The target, a PadR N-terminal domain-containing transcription regulator from Micrococcales: MTSIVLGMQDYEFHGALLKDWEAVYRQGLLTFWTFTVIRERGGDVSQIRQWIAESTEGTYNPAEQTLYRQLRRHLDVGLVELRKVPGAGGPPKNEFQLTDSGSALLTQFAQRNIRLFDQPSVRHLLEEGSA

The starting design, a 68-residue minibinder: MKKKKRYPWLTREERIDEILFYYQIDADVVMRLAGKPAKSEEEFEEFLESLSDDELQDLFNEVIDQFE

Backbone model:
Amino acid sequence: MTSIVLGMQDYEFHGALLKDWEAVYRQGLLTFWTFTVIRERGGDVSQIRQWIAESTEGTYNPAEQTLYRQLRRHLDVGLVELRKVPGAGGPPKNEFQLTDSGSALLTQFAQRNIRLFDQPSVRHLLEEGSA
Amino acid sequence: MKKKKRYPWLTREERIDEILFYYQIDADVVMRLAGKPAKSEEEFEEFLESLSDDELQDLFNEVIDQFE
């Protein structure tokens, strides 16, 4: 009884720590996921939001207002641009795409930070959960 | 005018330009807020120019609240 109660308290506390850790992680990667889905598919804000959620398996679904503010900033500093795409019987739609500067920044971020996860110790950690 | 104005230092023309900027980002949302379907940016700009100052200010406030 005592051991089970202590284990449940540690489990709940550690779960809260993990959620806090994941929140910081996801917020820190907003630009990475946003630029990644724009590079792969382009799109308007609604599509970009959907693709971020799909790419993160539903674990990160930023509010549309968060994306509008970030994309406005990236437009203002020249990391993304709008491209007209023919609409089906309506007005032409605009889709985001990365500029050369945006694409270079995405690549630099990935090479400096994301590449570090591609190592045996991290891969072994992932395989422990499936074994 | 009794309503709180977002960015009260902007001119009417600057408000129109800002609404058109967000129209380029997401035309469907801006047209929905305006209640005005338009087939081109030029048609939508003509609509904005036809609004009274009060109507334009109201739309501008709604656009800012949606996108910022």

The site combined the target's helical residues Q65, Y68, R69, R72 and L75 with strand residues K93, N94 and F96 and the loop residue P91. From the binder's helix 1, E18, F21 and Y22 gathered around target R72, Q24 made a backbone hydrogen bond to target N94, and I25 lay against target Y68, L75 and F96. Binder D26 and F67 also met target Y68, while binder D28 paired with target K93 and binder M31 rested on target P91. Every structure and outcome here came from computer prediction, and none was confirmed by experiment. Each mutant was made from, and compared with, the parent sequence, meaning the best design up to that point.

The first mutant swapped Q to K at position 66 and was a better predicted binder. This residue in the binder's helix 4 only grazed target Q65 and Y68, both before and after. Lysine added a positive charge to an acidic stretch of the binder, but the contacts did not explain the gain. K66 entered the parent sequence.

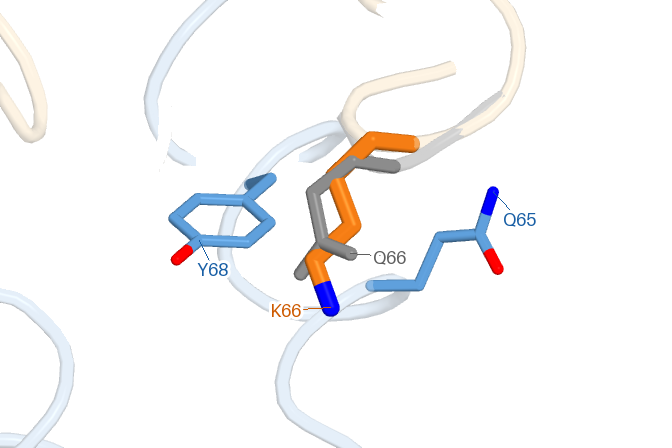
Q to K at binder position 66 beside target Q65 and Y68, with the old side chain in gray, the new one in orange and target residues in blue. In every panel, a dashed line is a polar contact in that particular model; some don't hold up in repeat predictions, and the text doesn't count them.

Swapping F to M at position 21 and F to I at position 67 made the design far less likely to bind, by the model. Binder F21 had covered target R72 and L75, and binder F67 had leaned on target Y68. The mutant could not be placed reliably, so no new contacts could be read. Changing the shape of both nonpolar patches at once may have loosened the fit, though either swap could have been responsible. Neither was kept.

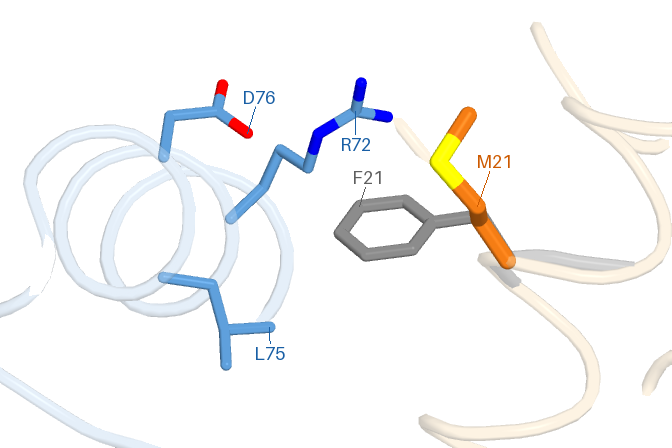
F to M at binder position 21, overlaid on the parent's pose, with target R72, L75 and D76.

Q to R at position 24, together with A to G at position 38, was expected to help. Binder R24 kept the backbone hydrogen bond that glutamine had made to target N94. In the binder's loop, A38 had brushed target P91 and P92, and G38 brushed only P91. Elsewhere, binder K66 gained a salt bridge with target E64. That pairing may have contributed, but the benefit could not be assigned to one swap. Both were carried forward.

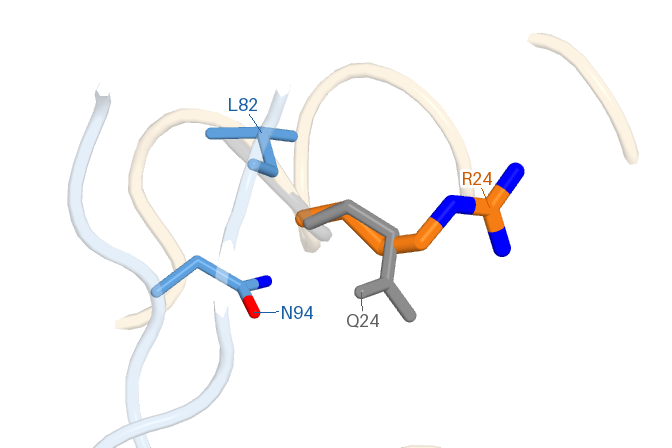
Q to R at binder position 24, with target L82 and N94.

The next mutant combined R to S at position 24, I to V at position 25 and D to S at position 65, and was a much poorer predicted binder. Its placement on the target was uncertain. In the parent sequence, binder R24 and D65 made backbone hydrogen bonds to target N94 and Q65 respectively, which serine could in principle retain. Binder I25 filled the space among target Y68, L75 and F96, and valine, one carbon smaller, might have filled it less well. The swaps were dropped without any being singled out.

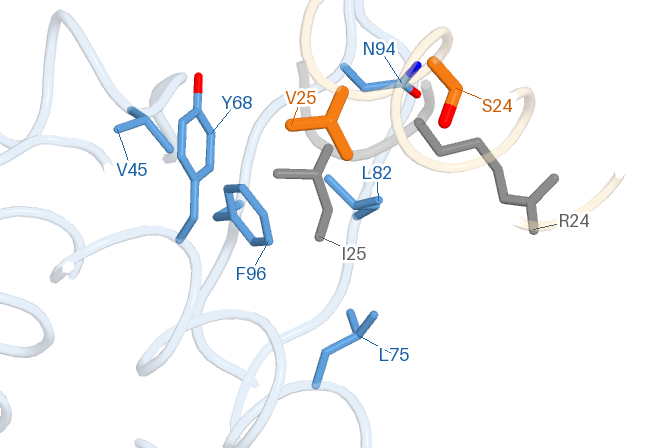
I to V at binder position 25 and R to S at position 24, with target V45, Y68, L75, L82, N94 and F96.

With E to Y at position 18, I to V at position 25 and F to Y at position 67, the design was far less likely to bind, by the model. No dependable binding geometry emerged. Tyrosine lacked the charge that binder E18 had used to pair with target R72, and at position 67 it added a hydroxyl to the ring that met target Y68. Valine at 25 was again a suspect, but again had company. The parent sequence stood.

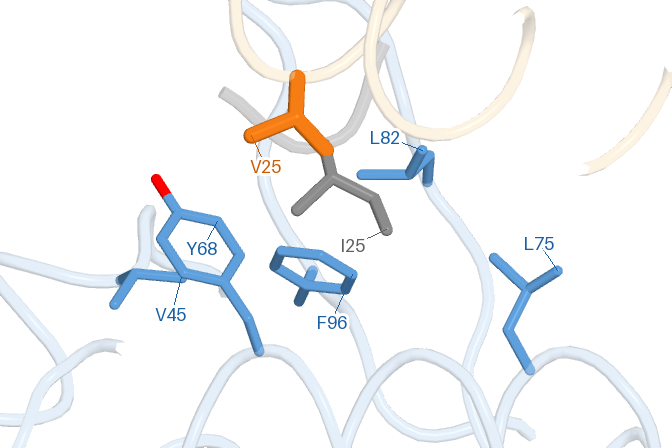
I to V at binder position 25, with target V45, Y68, L75, L82 and F96.

F to L at position 21, K to I at position 39 and E to S at position 68 left predicted binding about the same. Binder L21 still rested on target R72 but no longer reached L75, which suggested that an aromatic ring was dispensable there. Binder position 39 skimmed target P91 as either lysine or isoleucine. At the binder's C-terminus, the backbone hydrogen bond of residue 68 moved from target R69 to Q65. These swaps were not adopted.

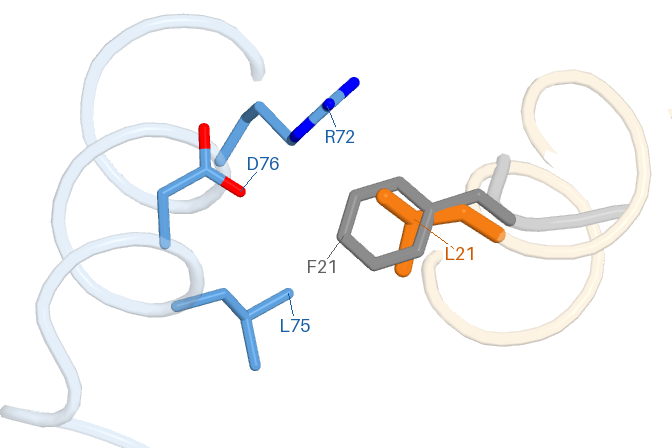
F to L at binder position 21, with target R72, L75 and D76.

On its own, I to M at position 25 was expected neither to help nor to hurt. The longer, unbranched side chain kept target Y68 and F96, gave up L75, and reached L71 and R72. Binder Y23 also settled against target P92, while binder D28 lost its salt bridge with target K93. The gains and losses apparently balanced, and the pocket seemed able to take another nonpolar side chain of similar volume. The parent sequence retained I25.

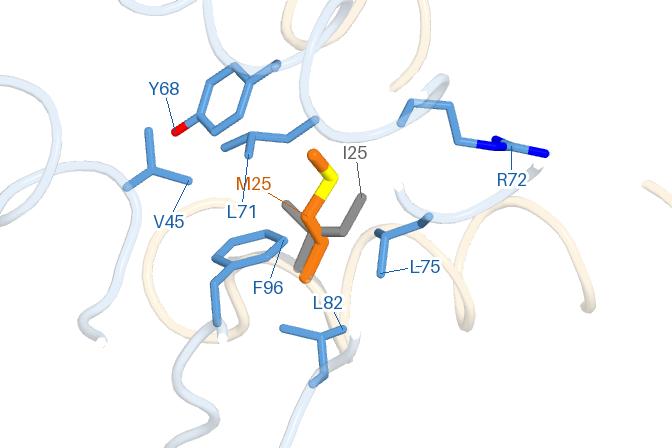
I to M at binder position 25, with target V45, Y68, L71, R72, L75, L82 and F96.

A mutant carrying F to I at position 21, P to S at position 37 and F to M at position 67 was a better predicted binder. Binder I21 lay against target R72 without phenylalanine's contact to L75, and binder M67 took over the packing on target Y68. Position 37, in a binder loop, had no consistent contact with the target in either form. Binder E68 gained a backbone hydrogen bond to target Q65, and binder K66 lost its salt bridge with target E64, so that pairing was evidently not essential. A flexible methionine can fit closely against a tyrosine ring, but no swap was isolated as the cause. All three joined the parent sequence.

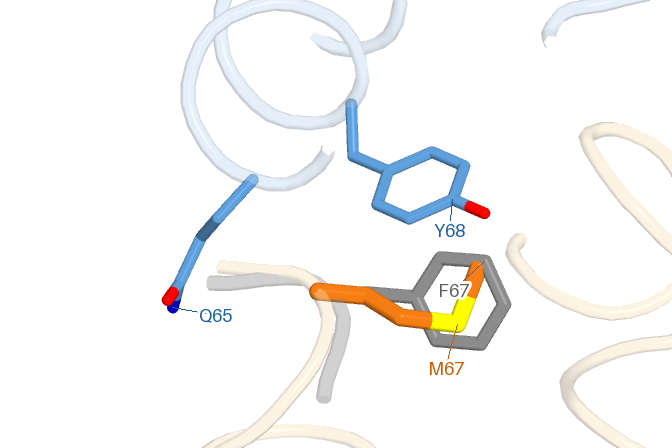
F to M at binder position 67, with target Q65 and Y68.

Y to D at position 22, M to Q at position 67 and E to W at position 68 were together expected to hurt badly. The model found no convincing arrangement for the complex. Binder Y22 had both hydrogen-bonded to target R72 and lain against it, and aspartate offered a complementary charge but little surface. Glutamine made the binder's contact with target Y68 polar, and tryptophan added bulk where the binder's terminus bonded to target Q65. Any of these could have mattered, and all were discarded.

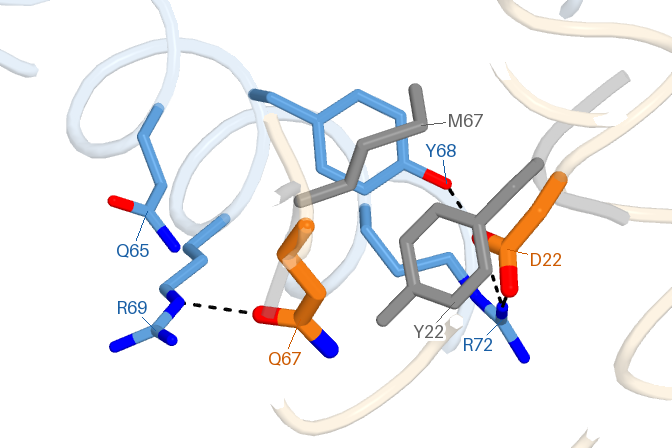
M to Q at binder position 67 and Y to D at position 22, with target Q65, Y68, R69 and R72.

Swapping I to Y at position 21, I to D at position 25 and K to F at position 39 gave a far poorer predicted binder. There was no trustworthy complex to inspect. In the parent sequence, binder I25 now touched target R72 as well as Y68, L75 and F96, and putting a carboxylate into this largely nonpolar pocket was a plausible cause. The new rings at binder position 21, by target R72, and position 39, near target P91, could not be ruled out. Nothing was carried forward.

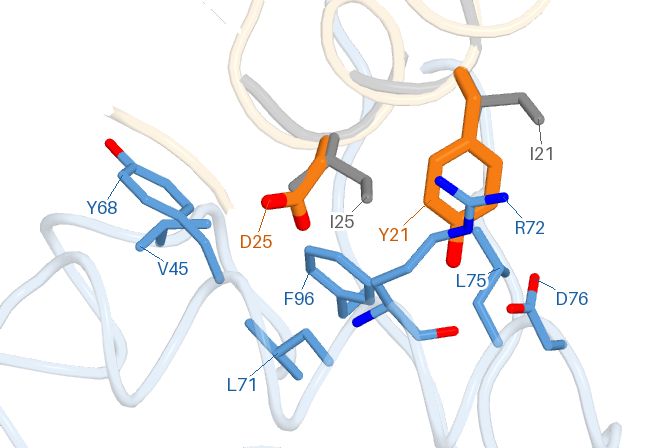
I to D at binder position 25 and I to Y at position 21, overlaid on the parent's pose, with target V45, Y68, L71, R72, L75, D76 and F96.

The single swap of S to W at position 40 made binding much less likely, by the model. Binder S40 sat in a loop and made only glancing contact with target P91, yet the mutant had no well-defined position on the target. So slight a contact did not account for the loss. Tryptophan may have crowded the target's loop or disturbed the binder's own structure. Serine stayed.

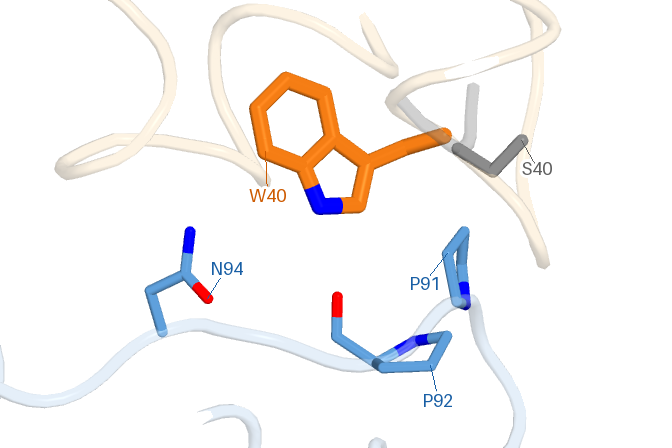
S to W at binder position 40, overlaid on the parent's pose, with target P91, P92 and N94.

Y to Q at position 22, D to W at position 26 and M to W at position 67 yielded a much poorer predicted binder. Its docking was unresolved. Binder D26 had hydrogen-bonded to target Y68 and nestled against it, with binder M67 on the same residue, so a pair of tryptophans may have overfilled that space. Glutamine also removed the binder ring that had lain along target R72. The parent sequence was unchanged.

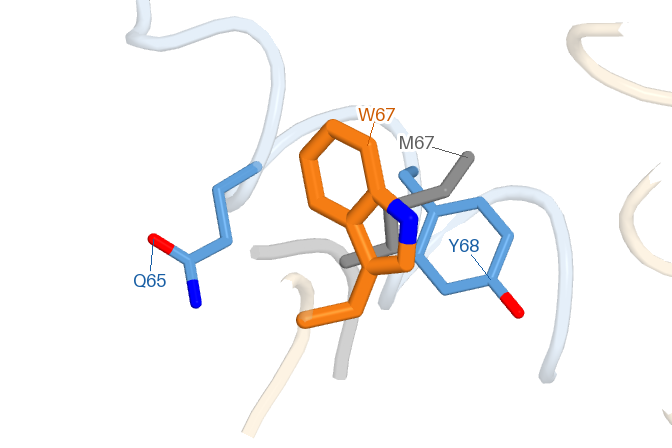
M to W at binder position 67, with target Q65 and Y68.

I to E at position 21, D to S at position 26 and M to K at position 67 were expected to hurt severely. The model could not settle on a bound structure. Charged residues replaced the binder's nonpolar contacts with target R72 and Y68, and serine lacked aspartate's charge and reach for bonding to target Y68. Glutamate beside arginine and lysine beside an aromatic ring can both be favorable, but this combination seemed not to replace the lost fit. It was set aside.

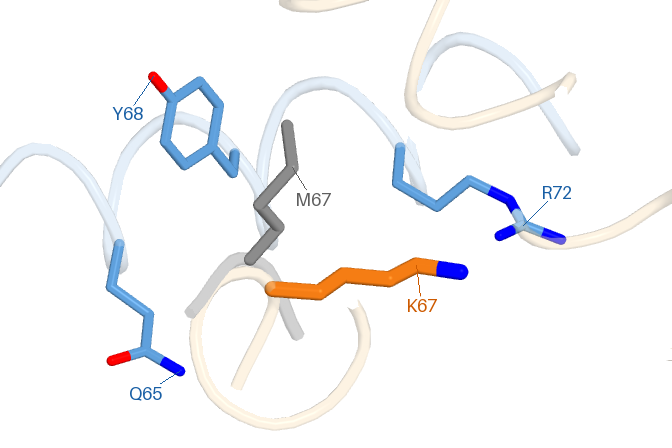
M to K at binder position 67, overlaid on the parent's pose, with target Q65, Y68 and R72.

Pairing I to V at position 25 with K to M at position 66 left the design far less likely to bind, by the model. Its contacts were too uncertain to interpret. Binder K66 had only skirted target Q65 and Y68, whereas binder I25 was central. Every mutant with V25 had fared very poorly, which pointed to an underfilled pocket. Still, valine was never tried alone, and position 66 had affected the prediction before. Both swaps were rejected.

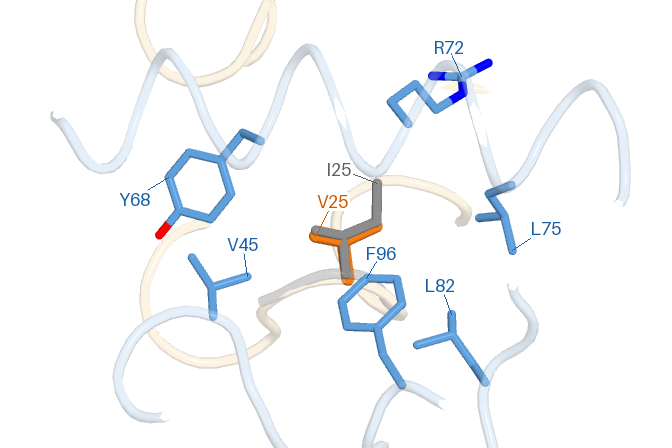
I to V at binder position 25, with target V45, Y68, R72, L75, L82 and F96.

The mutant with E to D at position 18, I to G at position 25 and I to V at position 64 was a far poorer predicted binder. It lacked a credible bound position. Glycine removed the side chain that met target Y68, R72, L75 and F96, and could also have weakened the binder's helix 1. Aspartate shortened the binder's reach toward target R72, while binder I64 had only lightly touched target Q65. Glycine was the likeliest cause, though unproven, and none of the swaps was retained.

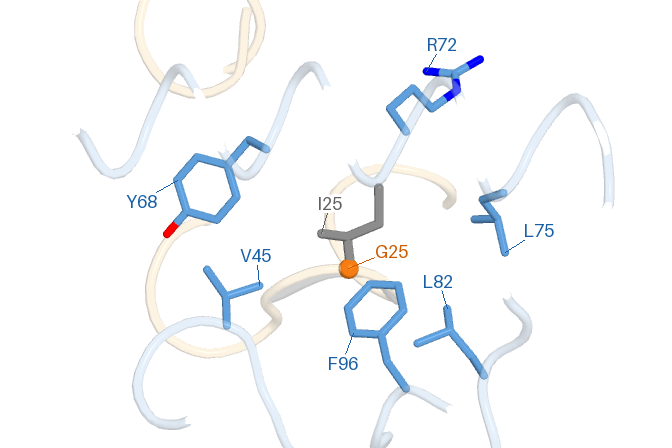
I to G at binder position 25, overlaid on the parent's pose, with target V45, Y68, R72, L75, L82 and F96.

Y to L at position 22, with E to D at position 68, was expected to hurt. Binder D68 preserved the backbone hydrogen bond to target Q65. Binder L22, however, lost tyrosine's hydrogen bond to target R72 and hardly reached that residue. The contacts therefore implicated position 22, where a nonpolar side chain apparently could not stand in for a ring bearing a hydroxyl. The parent sequence kept Y22 and E68.

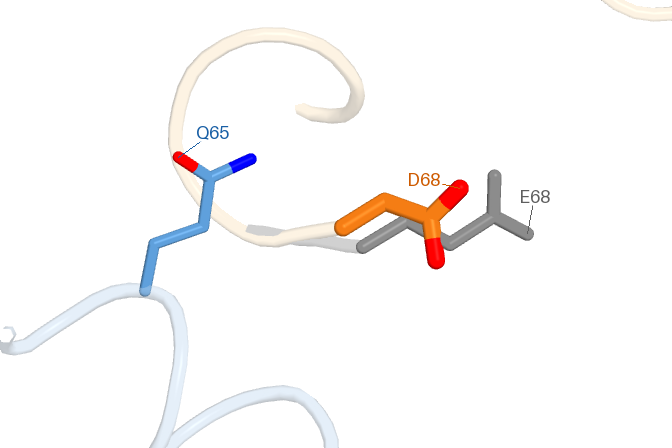
E to D at binder position 68, with target Q65.

The best design overall carried I21, R24, S37, G38, K66 and M67. It was a far better predicted binder than the starting design, and its interface was modelled with confidence.

Final sequence: MKKKKRYPWLTREERIDEILIYYRIDADVVMRLAGKSGKSEEEFEEFLESLSDDELQDLFNEVIDKME

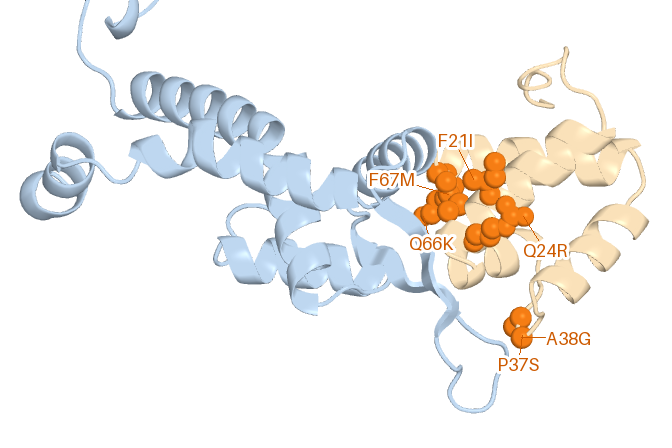
The whole final complex, with the target in pale blue, the binder in pale orange and side chains that differ from the start as orange spheres.

The predictions favored a binder that surrounded target R72 and Y68 and filled the pocket beside target L75 and F96. Around target R72, they favored glutamate at binder position 18 for the salt bridge, tyrosine at 22 for packing and hydrogen bonding, and a nonpolar residue at 21, with isoleucine in the best design and leucine or phenylalanine also tolerated. The pocket suited isoleucine or methionine at binder position 25. Target Y68 was best served by aspartate at binder position 26 and methionine at 67, where phenylalanine was also workable. Binder positions 24, 65 and 68 added backbone hydrogen bonds to target N94 and Q65, and lysine was preferred to glutamine at 66.

The clearest thing to avoid, by the model, was tryptophan at binder position 40. The predictions also disfavored mutants with a smaller or charged residue at 25, a replacement for E18, Y22 or D26, or a polar, branched or bulkier residue at 67, although those swaps were only ever tried alongside others.